Nanobody design against a DUF1828 domain-containing protein

The target was a DUF1828 domain-containing protein from Enterococcaceae.

Target sequence: MTQEELDVLKHHLSEDKTFIQDGYYRLRKLDETTYEFAFLVADACGATSVHPQITIEKQGDTWQAVKLLDFVSTPVETLVYSDDTSQTLTNRLEQLYQQCMKAINQ

Starting nanobody, numbered sequentially rather than by an antibody scheme: EVQLVESGGGLVQPGGSLTLSCAASGFTYDIDLMAWYRQAPGKKRELVAGIIDDGITNYADSVKGRFTISRDNAKNSVYLQMNSLRAEDTAVYYCAAMERGYPRPRGTGLYWGQGTLVTVSS

In silico complex, binder last:
């Protein structure tokens, strides 16, 4: 994820979940080098769950996905960065970003 | 130093109940996920139930309707109420936790307790 893409997310999202088109989106700043980007879905009672929540860490001029939690999937998905998982995390982050941009532009 | 300490395991008859407890300490950041896993002899460790800091829960299909996970954020503790216990629930039960933010520890990103044995036998 580029700094420009993160800046777009920061413009549209907040640390409180915001409903946009198809569900809730949230962007939390954990520190100067770490953000948490999430899509949340509601159940019939209005409680929300992460689907997914992705932690991103600054890597030079870009932001890298380093952790994923998906509490809607069966089984629950937990994924942390390694050489074997880096491409999967990158792809999942791109998917979430594009989903969010599609929702915003509707 | 991060520690997870399980308690409440024991021997119980089929149809009985137990409550497992796990106390967490030494975390630098907020705990995002707290979970119970179990491992029977000769089997892989499997997720039983998980709860995130928002209070949202997830259960393995084999325990839905019988087990309830709950969390006390003030005590950094997680509980597993196990009802209608069956022989196949016999396992060592492990508390696990994922810290929010940077993945710690390396590998799975989960800290583990020592485990507590639950035996269900007639």
């Amino acid at each position: 994820m580029t700094q420009e893409e993160l800046d777009v997310l920061k413009h549209h999202l907040s640390e409180d979940k915001t409903f946009i088109q198809d569900g809730y989106y949230r962007l939390r700043k954990l520190d100067e080098t770490t953000y948490e980007f999430a899509f949340l879905v509601a159940d019939a009672c209005g409680a929300t769950s992460v689907h997914p929540q992705i932690t991103i860490e600054k890597q030079g001029d870009t932001w890298q996905a380093v952790k994923l939690l998906d509490f809607v999937s069966t089984p629950v998905e937990t994924l942390v960065y390694s050489d074997d998982t880096s491409q999967t995390l990158t792809n999942r982050l791109e998917q979430l970003y594009q989903q969010c941009m599609k929702a915003i532009n509707q | 130093e991060v520690q997870l300490v399980e308690s409440g395991g024991g021997l119980v008859q089929p149809g009985g109940s137990l409550t497992l407890s796990c106390a967490a300490s030494g975390f630098t950041y907020d705990i995002d996920l707290m979970a119970w896993y179990r491992q029977a002899p000769g089997k892989k460790r499997e997720l039983v139930a998980g709860i995130i800091d928002d209070g949202i829960t997830n259960y393995a299909d084999s325990v839905k309707g019988r087990f309830t996970i709950s969390r006390d954020n003030a005590k950094n503790s997680v509980y597993l109420q196990m009802n209608s216990l069956r022989a196949e629930d016999t396992a060592v039960y492990y508390c696990a936790a994922m810290e929010r933010g940077y993945p710690r520890p390396r590998g799975t990103g989960l800290y583990w307790g020592q485990g507590t044995l639950v035996t269900v036998s007639s």

All structures and outcomes here were computed, by modelling each complex and assessing its interface, and none was measured.

1. For R100S, the predicted binding call was much weaker than for the starting nanobody, which remained the working design. Arg100, in the binder's CDR3 loop, had formed a salt bridge with target Glu36 and lain against target Leu30, despite the like charge of target Arg28 nearby. With serine, the binder could not be placed reliably. The site probably depended on arginine's reach, its charge or both.

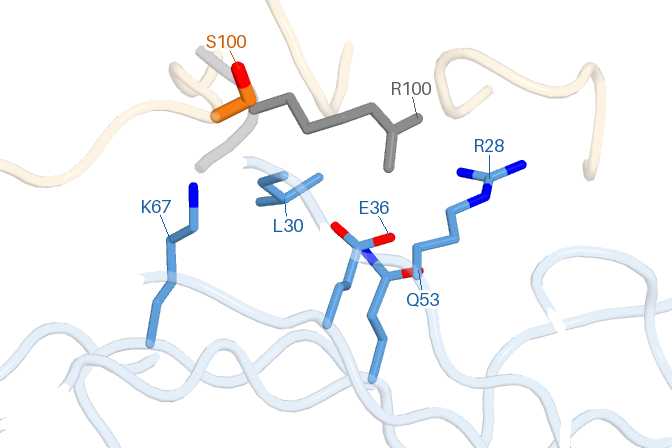
R100S near target Arg28, Leu30, Glu36 and Lys67, with the old side chain in gray, the new one in orange and target residues in blue. In every panel, a dashed line is a polar contact in that particular model; the text goes by what most predictions agree on, which may be fewer bonds.

2. When T57S/T108G was introduced into the working design, predicted binding weakened. Binder Thr57 in CDR2 had only grazed target Phe71, as binder Thr108 in CDR3 had target Val80. The mutant had no dependable pose, and such light contacts did not explain the loss.

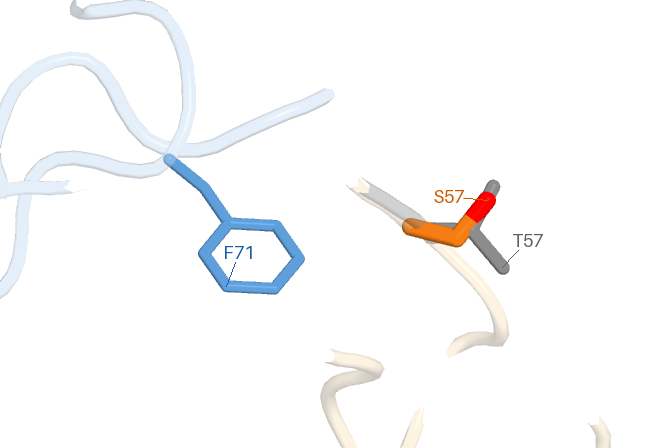
T57S beside target Phe71, with the mutant laid onto the earlier pose.

3. The computed verdict on Y29S/N58R/E99Q/T108D was essentially unchanged binding, and the swaps were not kept. In CDR2, Arg58 retained asparagine's contacts with target Phe71 and Val76 and added hydrogen bonds to target Thr74 and the backbone of Val72 and Ser73. Binder Gln99 preserved a backbone hydrogen bond to target Lys67, while binder positions 29 and 108 made little or no contact. Elsewhere, binder Asp32 gained a salt bridge to target Lys67 and some packing shifted, but the added bonds brought no net benefit.

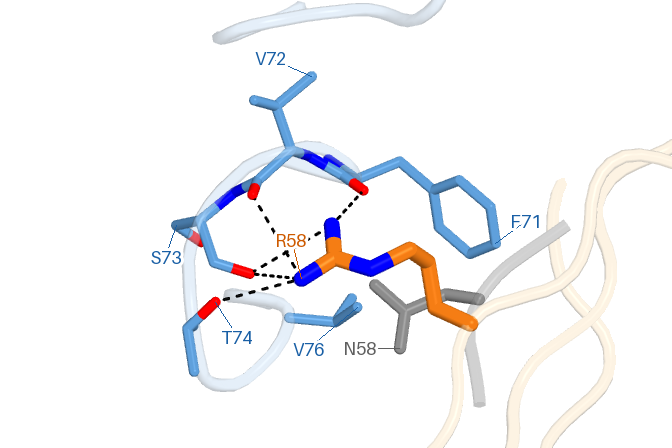
N58R beside target Phe71, Val72, Ser73, Thr74 and Val76.

4. Carrying L33K/Y102L, the binder was predicted to attach far less firmly. Its CDR1 residue Leu33 had rested on target Phe71, and its CDR3 residue Tyr102 on target Glu57. No convincing pose emerged. A charge in place of a hydrophobic contact could have been costly, as could the loss of the tyrosine ring.

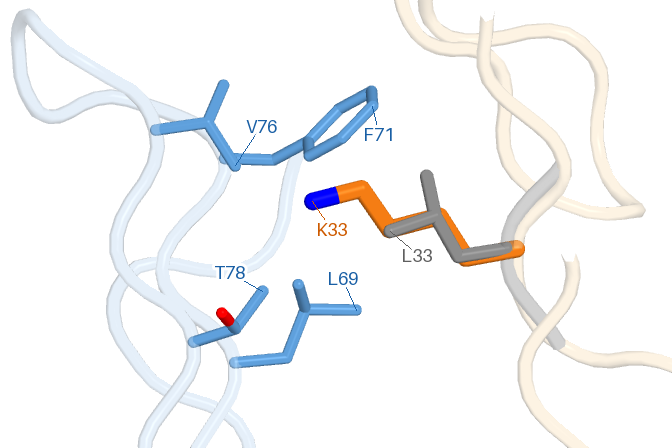
L33K laid onto the earlier pose, among target Leu69, Phe71, Val76 and Thr78.

5. Mutant G50K/Y102P/P103L/G107L gave a large loss of predicted affinity. Binder Gly50 and Gly107 had brushed target Phe71 and Val80 respectively, binder Pro103 had packed against target Val66 and Val80, and binder Tyr102 against target Glu57. The new pose was uncertain. Large side chains may have crowded the glycine sites, and moving the proline may have reshaped CDR3.

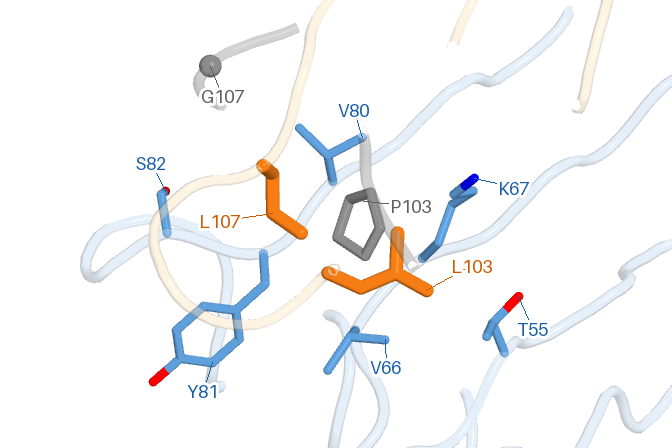
P103L and G107L near target Val66, Lys67, Val80 and Tyr81.

6. Predicted affinity after I52T/I56T/P105S/T108D stood below that of the working design. Both CDR2 isoleucines had packed against target Phe71, with binder Ile56 also reaching target Thr48 and Ser49, whereas binder Pro105 and Thr108 were peripheral. Smaller, more polar threonines plausibly covered the phenyl ring less well, though there was no trustworthy pose to confirm it.

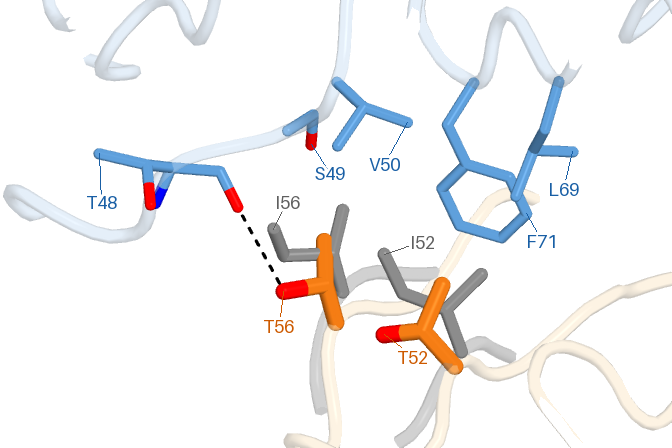
I52T and I56T near target Thr48, Ser49, Val50, Leu69 and Phe71.

7. The computed call on D54L/R100D was greatly weakened binding. The swaps removed the side chains behind the salt bridges from binder Asp54 to target Arg26 and from binder Arg100 to target Glu36. The new aspartate might also have repelled that glutamate, but the mutant's placement was unresolved.

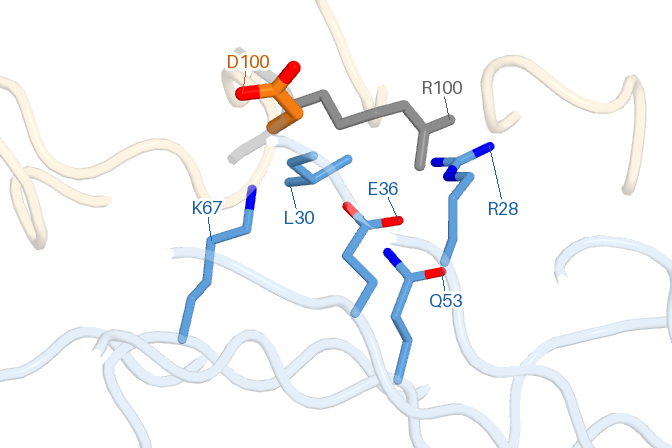
R100D near target Arg28, Leu30, Glu36 and Lys67.

8. When G50D/I56V was introduced, modelled binding weakened sharply and no reliable pose was found. Both binder positions had bordered target Phe71, Gly50 loosely and Ile56 more closely. Aspartate may have buried an unpaired charge beside the ring, while valine offered less surface for packing.

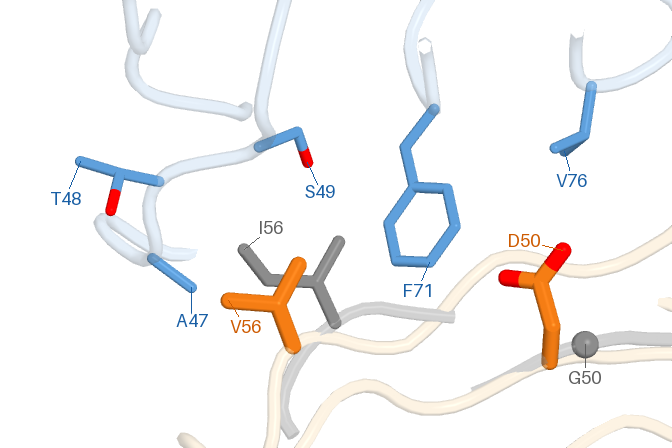
G50D and I56V near target Thr48, Ser49, Phe71 and Val76.

9. The verdict on L33I/T57A/R100N/Y102W was much reduced predicted binding. Binder positions 33 and 57 had adjoined target Phe71, and position 102 target Glu57, but their new contacts could not be established. Neutral asparagine could not replace the salt bridge to target Glu36. Since losing binder Arg100 alone had been so costly, the result said little about the other swaps.

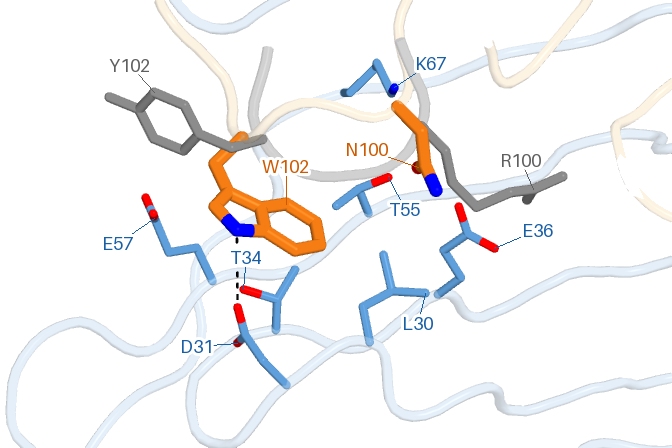
R100N and Y102W near target Leu30, Glu36, Glu57 and Lys67.

10. Carrying I52L, the binder was expected to attach more firmly, and this mutant became the working design. Its Leu52 packed against target Phe71, just as isoleucine had. The contact itself did not explain the gain, but leucine branches farther from the backbone and may have fitted the ring better.

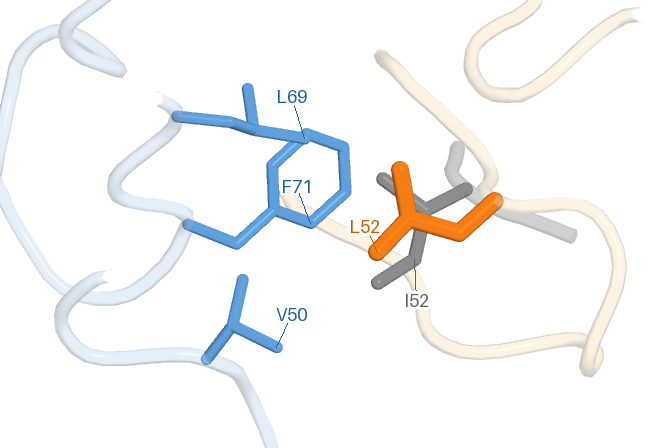
I52L beside target Val50, Leu69 and Phe71.

11. Mutant I56S/R100P showed a steep loss of predicted affinity and had no well-defined pose. Serine replaced a hydrophobic partner of target Phe71. Proline removed the arginine that had engaged target Leu30 and Glu36, and may also have constrained the CDR3 backbone.

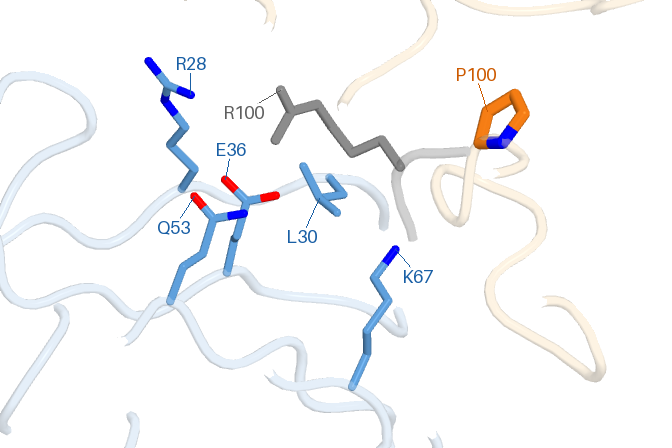
R100P laid onto the earlier pose, near target Arg28, Leu30 and Glu36.

12. Computed affinity after Y29S/D30S/R100S/P103V stood far below that of the working design. Binder Ser100 only skimmed target Leu30, Glu36 and Lys67, with no salt bridge, and binder Val103 lost proline's packing against target Val66 and Val80. Binder positions 29 and 30 had no consistent contact before or after. The result agreed with that of R100S alone.

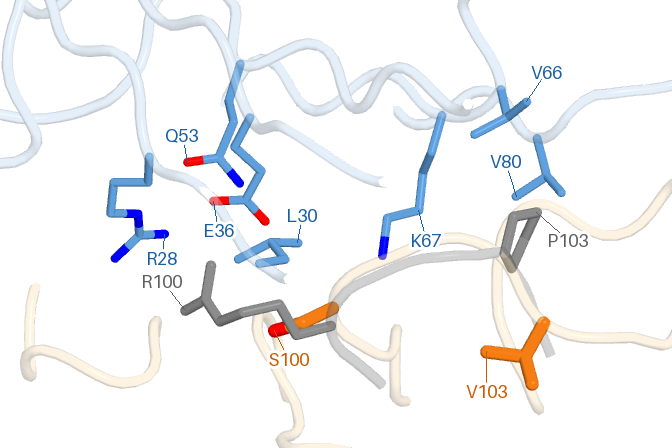
R100S and P103V near target Leu30, Glu36, Val66, Lys67 and Val80.

13. For D32L/N58K, the predicted call was improved binding, and both swaps entered the working design. In CDR1, Asp32 had hydrogen-bonded to target Gln53 but sat near the like charge of target Glu36; leucine instead packed against target Leu69. Binder Lys58 kept the packing against target Phe71 and Val76, and traded a hydrogen bond to the Phe71 backbone for bonds to target Thr74 and the backbone of Val72 and Ser73. Relief of repulsion, new packing or the longer hydrogen-bond donor could each have helped, as neither swap was tested alone.

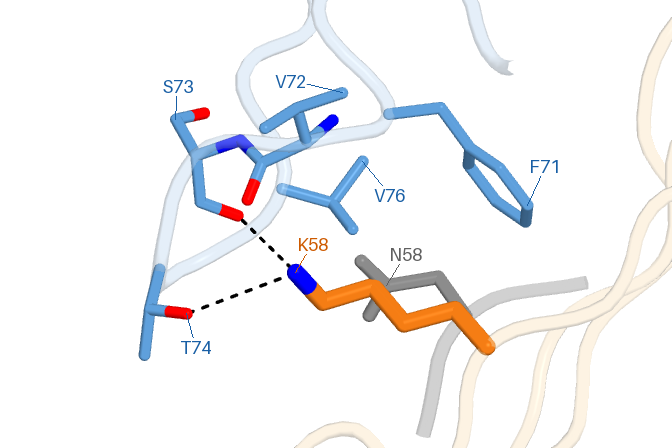
N58K beside target Phe71, Val72, Ser73, Thr74 and Val76.

14. When L33Y was introduced, predicted binding weakened. Tyrosine reached target Leu69 and Thr78 as well as Phe71, and binder Asp53 and Asp54 gained salt bridges to target Arg28 and Arg26 respectively. However, binder Lys58 lost its bonds to the backbone of target Val72 and Ser73, and binder Met98 came away from target Lys67. The larger ring seemed to win its contacts by displacing more useful ones.

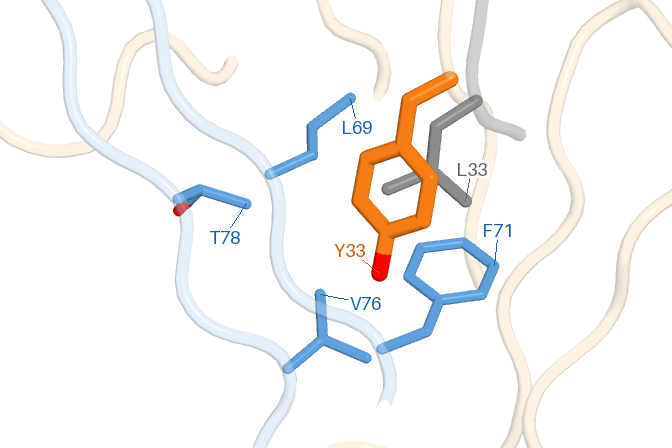
L33Y among target Leu69, Phe71, Val76 and Thr78.

15. The modelled verdict on G50W/K58Y/M98E/P105F was severely reduced binding. Binder Trp50 packed against target Phe71 and Thr78, binder Glu98 formed a salt bridge with target Lys67, and binder Phe105 met target Gln59. Yet binder Tyr58 made none of lysine's hydrogen bonds, and the pose shifted, parting binder Leu32, Leu33 and Leu47 from target Leu69, Phe71 and Val76 respectively. The added bulk may have pried this hydrophobic patch apart.

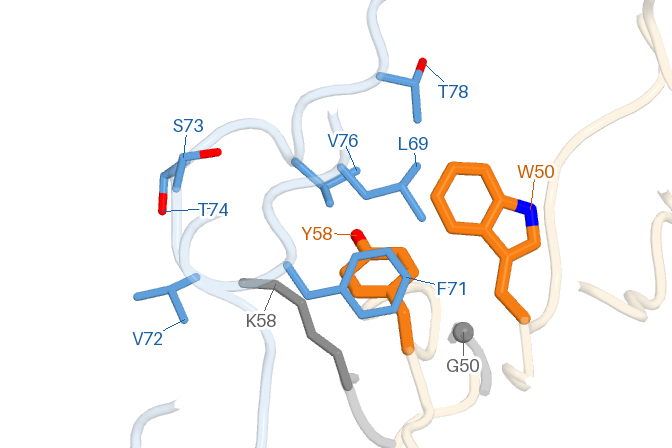
G50W and K58Y near target Leu69, Phe71, Thr74, Val76 and Thr78.

16. Carrying I51L/I56F, the binder was predicted to hold less firmly. Its residue 51 stayed in marginal contact with target Phe71. Binder Ile56 had by now been packing against that ring alone, and phenylalanine extended the contact to target Ala47, Thr48 and Ser49. Binder Lys58 also gained a hydrogen bond to the target Phe71 backbone, so the contacts left the decline unexplained.

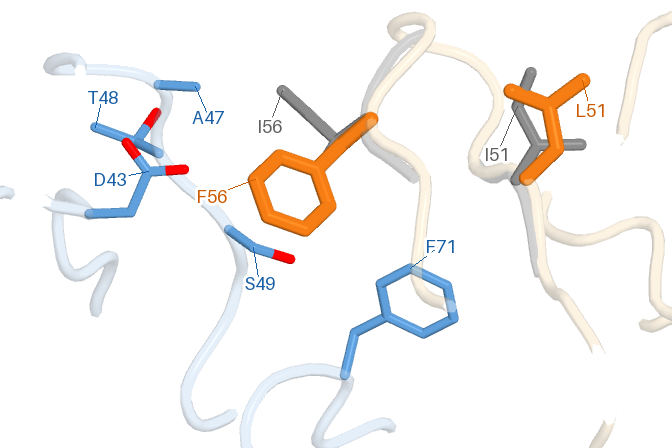
I51L and I56F near target Asp43, Ala47, Thr48, Ser49 and Phe71.

17. Mutant D30S was roughly at parity with the working design in predicted affinity and was not adopted. Neither aspartate nor serine at this CDR1 position made a lasting contact with the target, which probably explained the tolerance.

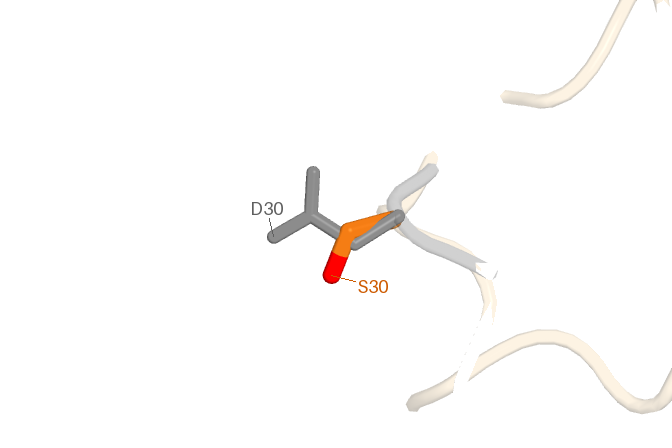
D30S, with no target residue close enough to be drawn.

18. Expected affinity after P105G/T108N stood about level with that of the working design, which was retained. Binder position 105 lost a faint contact with target Val80, while binder position 108 exchanged a backbone hydrogen bond to target Thr78 for packing against Val80. Binder Arg104 gained contact with target Glu57, and binder Met98 lost it with target Lys67. These changes apparently balanced out.

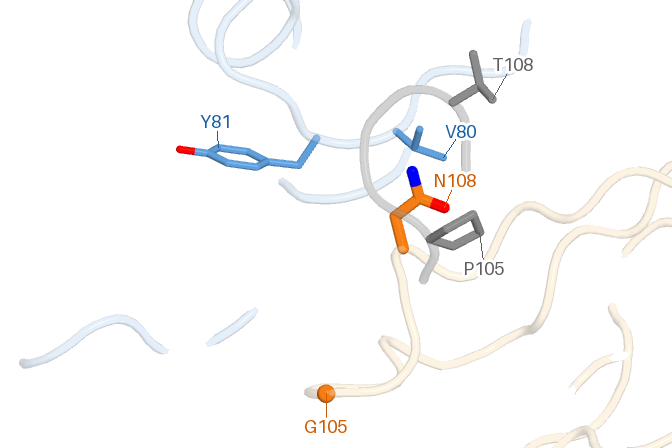
P105G and T108N near target Val80 and Tyr81, with the old binder laid onto the new pose.

19. The computed call on D30S/I56Y/P105G/T108N was improved binding, making it the working design. Binder Tyr56 kept the contact with target Phe71, added packing against target Asp43, Ala47, Thr48 and Ser49, and hydrogen-bonded to Asp43. Binder Ser30 and Gly105 had no regular partners, and binder Asn108 again met target Val80. Those three swaps had been neutral in mutants 17 and 18, which pointed to I56Y, although it was never tested alone. Tyrosine's hydroxyl can bond to a carboxylate, a possible advantage over the phenylalanine of mutant 16.

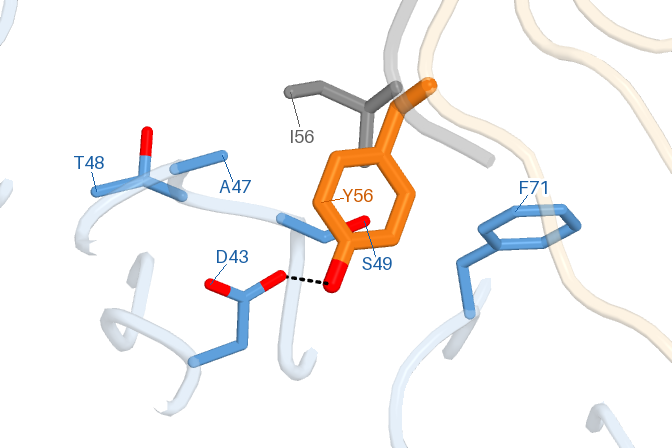
I56Y beside target Asp43, Ala47, Thr48, Ser49 and Phe71.

Mutant 19 was the best design overall, carrying D30S/D32L/I52L/I56Y/N58K/P105G/T108N relative to the start. It was predicted to bind far better than the starting nanobody, and its interface was modelled with confidence.

Final sequence: EVQLVESGGGLVQPGGSLTLSCAASGFTYSILLMAWYRQAPGKKRELVAGILDDGYTKYADSVKGRFTISRDNAKNSVYLQMNSLRAEDTAVYYCAAMERGYPRGRGNGLYWGQGTLVTVSS

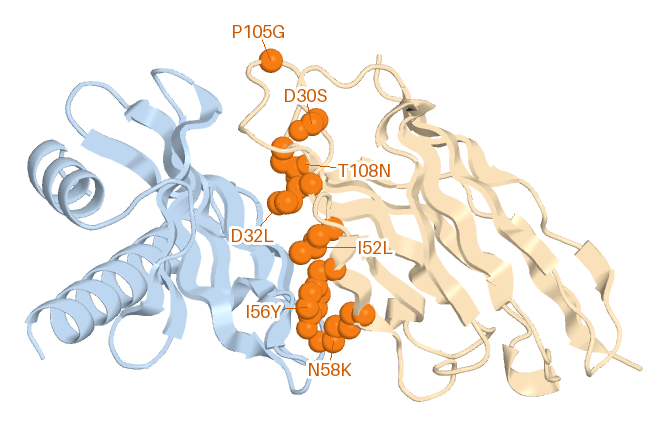
The whole final complex, with the target in pale blue, the binder in pale orange and the side chains that differ from the start as orange spheres.

The predictions favored a binder that covered target Leu69, Phe71 and Val76 with medium-sized hydrophobic side chains, here leucines at positions 32, 33 and 52 and framework position 47. Around that patch, the best design used Tyr56 to reach target Asp43 and Lys58 to hydrogen-bond along the target loop from Phe71 to Thr74, though both arrived alongside other swaps.

In CDR3, the predictions favored the long, positive Arg100 against target Leu30 and Glu36; every mutant that replaced it fared far worse. The same loop bonded to target Lys67 through the backbone of its residues 99 and 101. It also set Met98 against target Thr78, Tyr102 against target Glu57, Val66 and Tyr81, Arg104 in a salt bridge with target Glu57, and Asn108 and Leu110 against target Val80. Binder positions 29, 30, 105 and 108 tolerated some change.

Besides the loss of Arg100, the predictions disfavored tyrosine at binder position 33. On the weaker evidence of combined swaps, they also disfavored charge or bulk at binder Gly50, small polar residues at binder positions 52 and 56, and replacement of binder Tyr102. Added contacts alone were a poor guide to predicted binding, especially when they displaced the leucine patch or the hydrogen bonds of binder Lys58.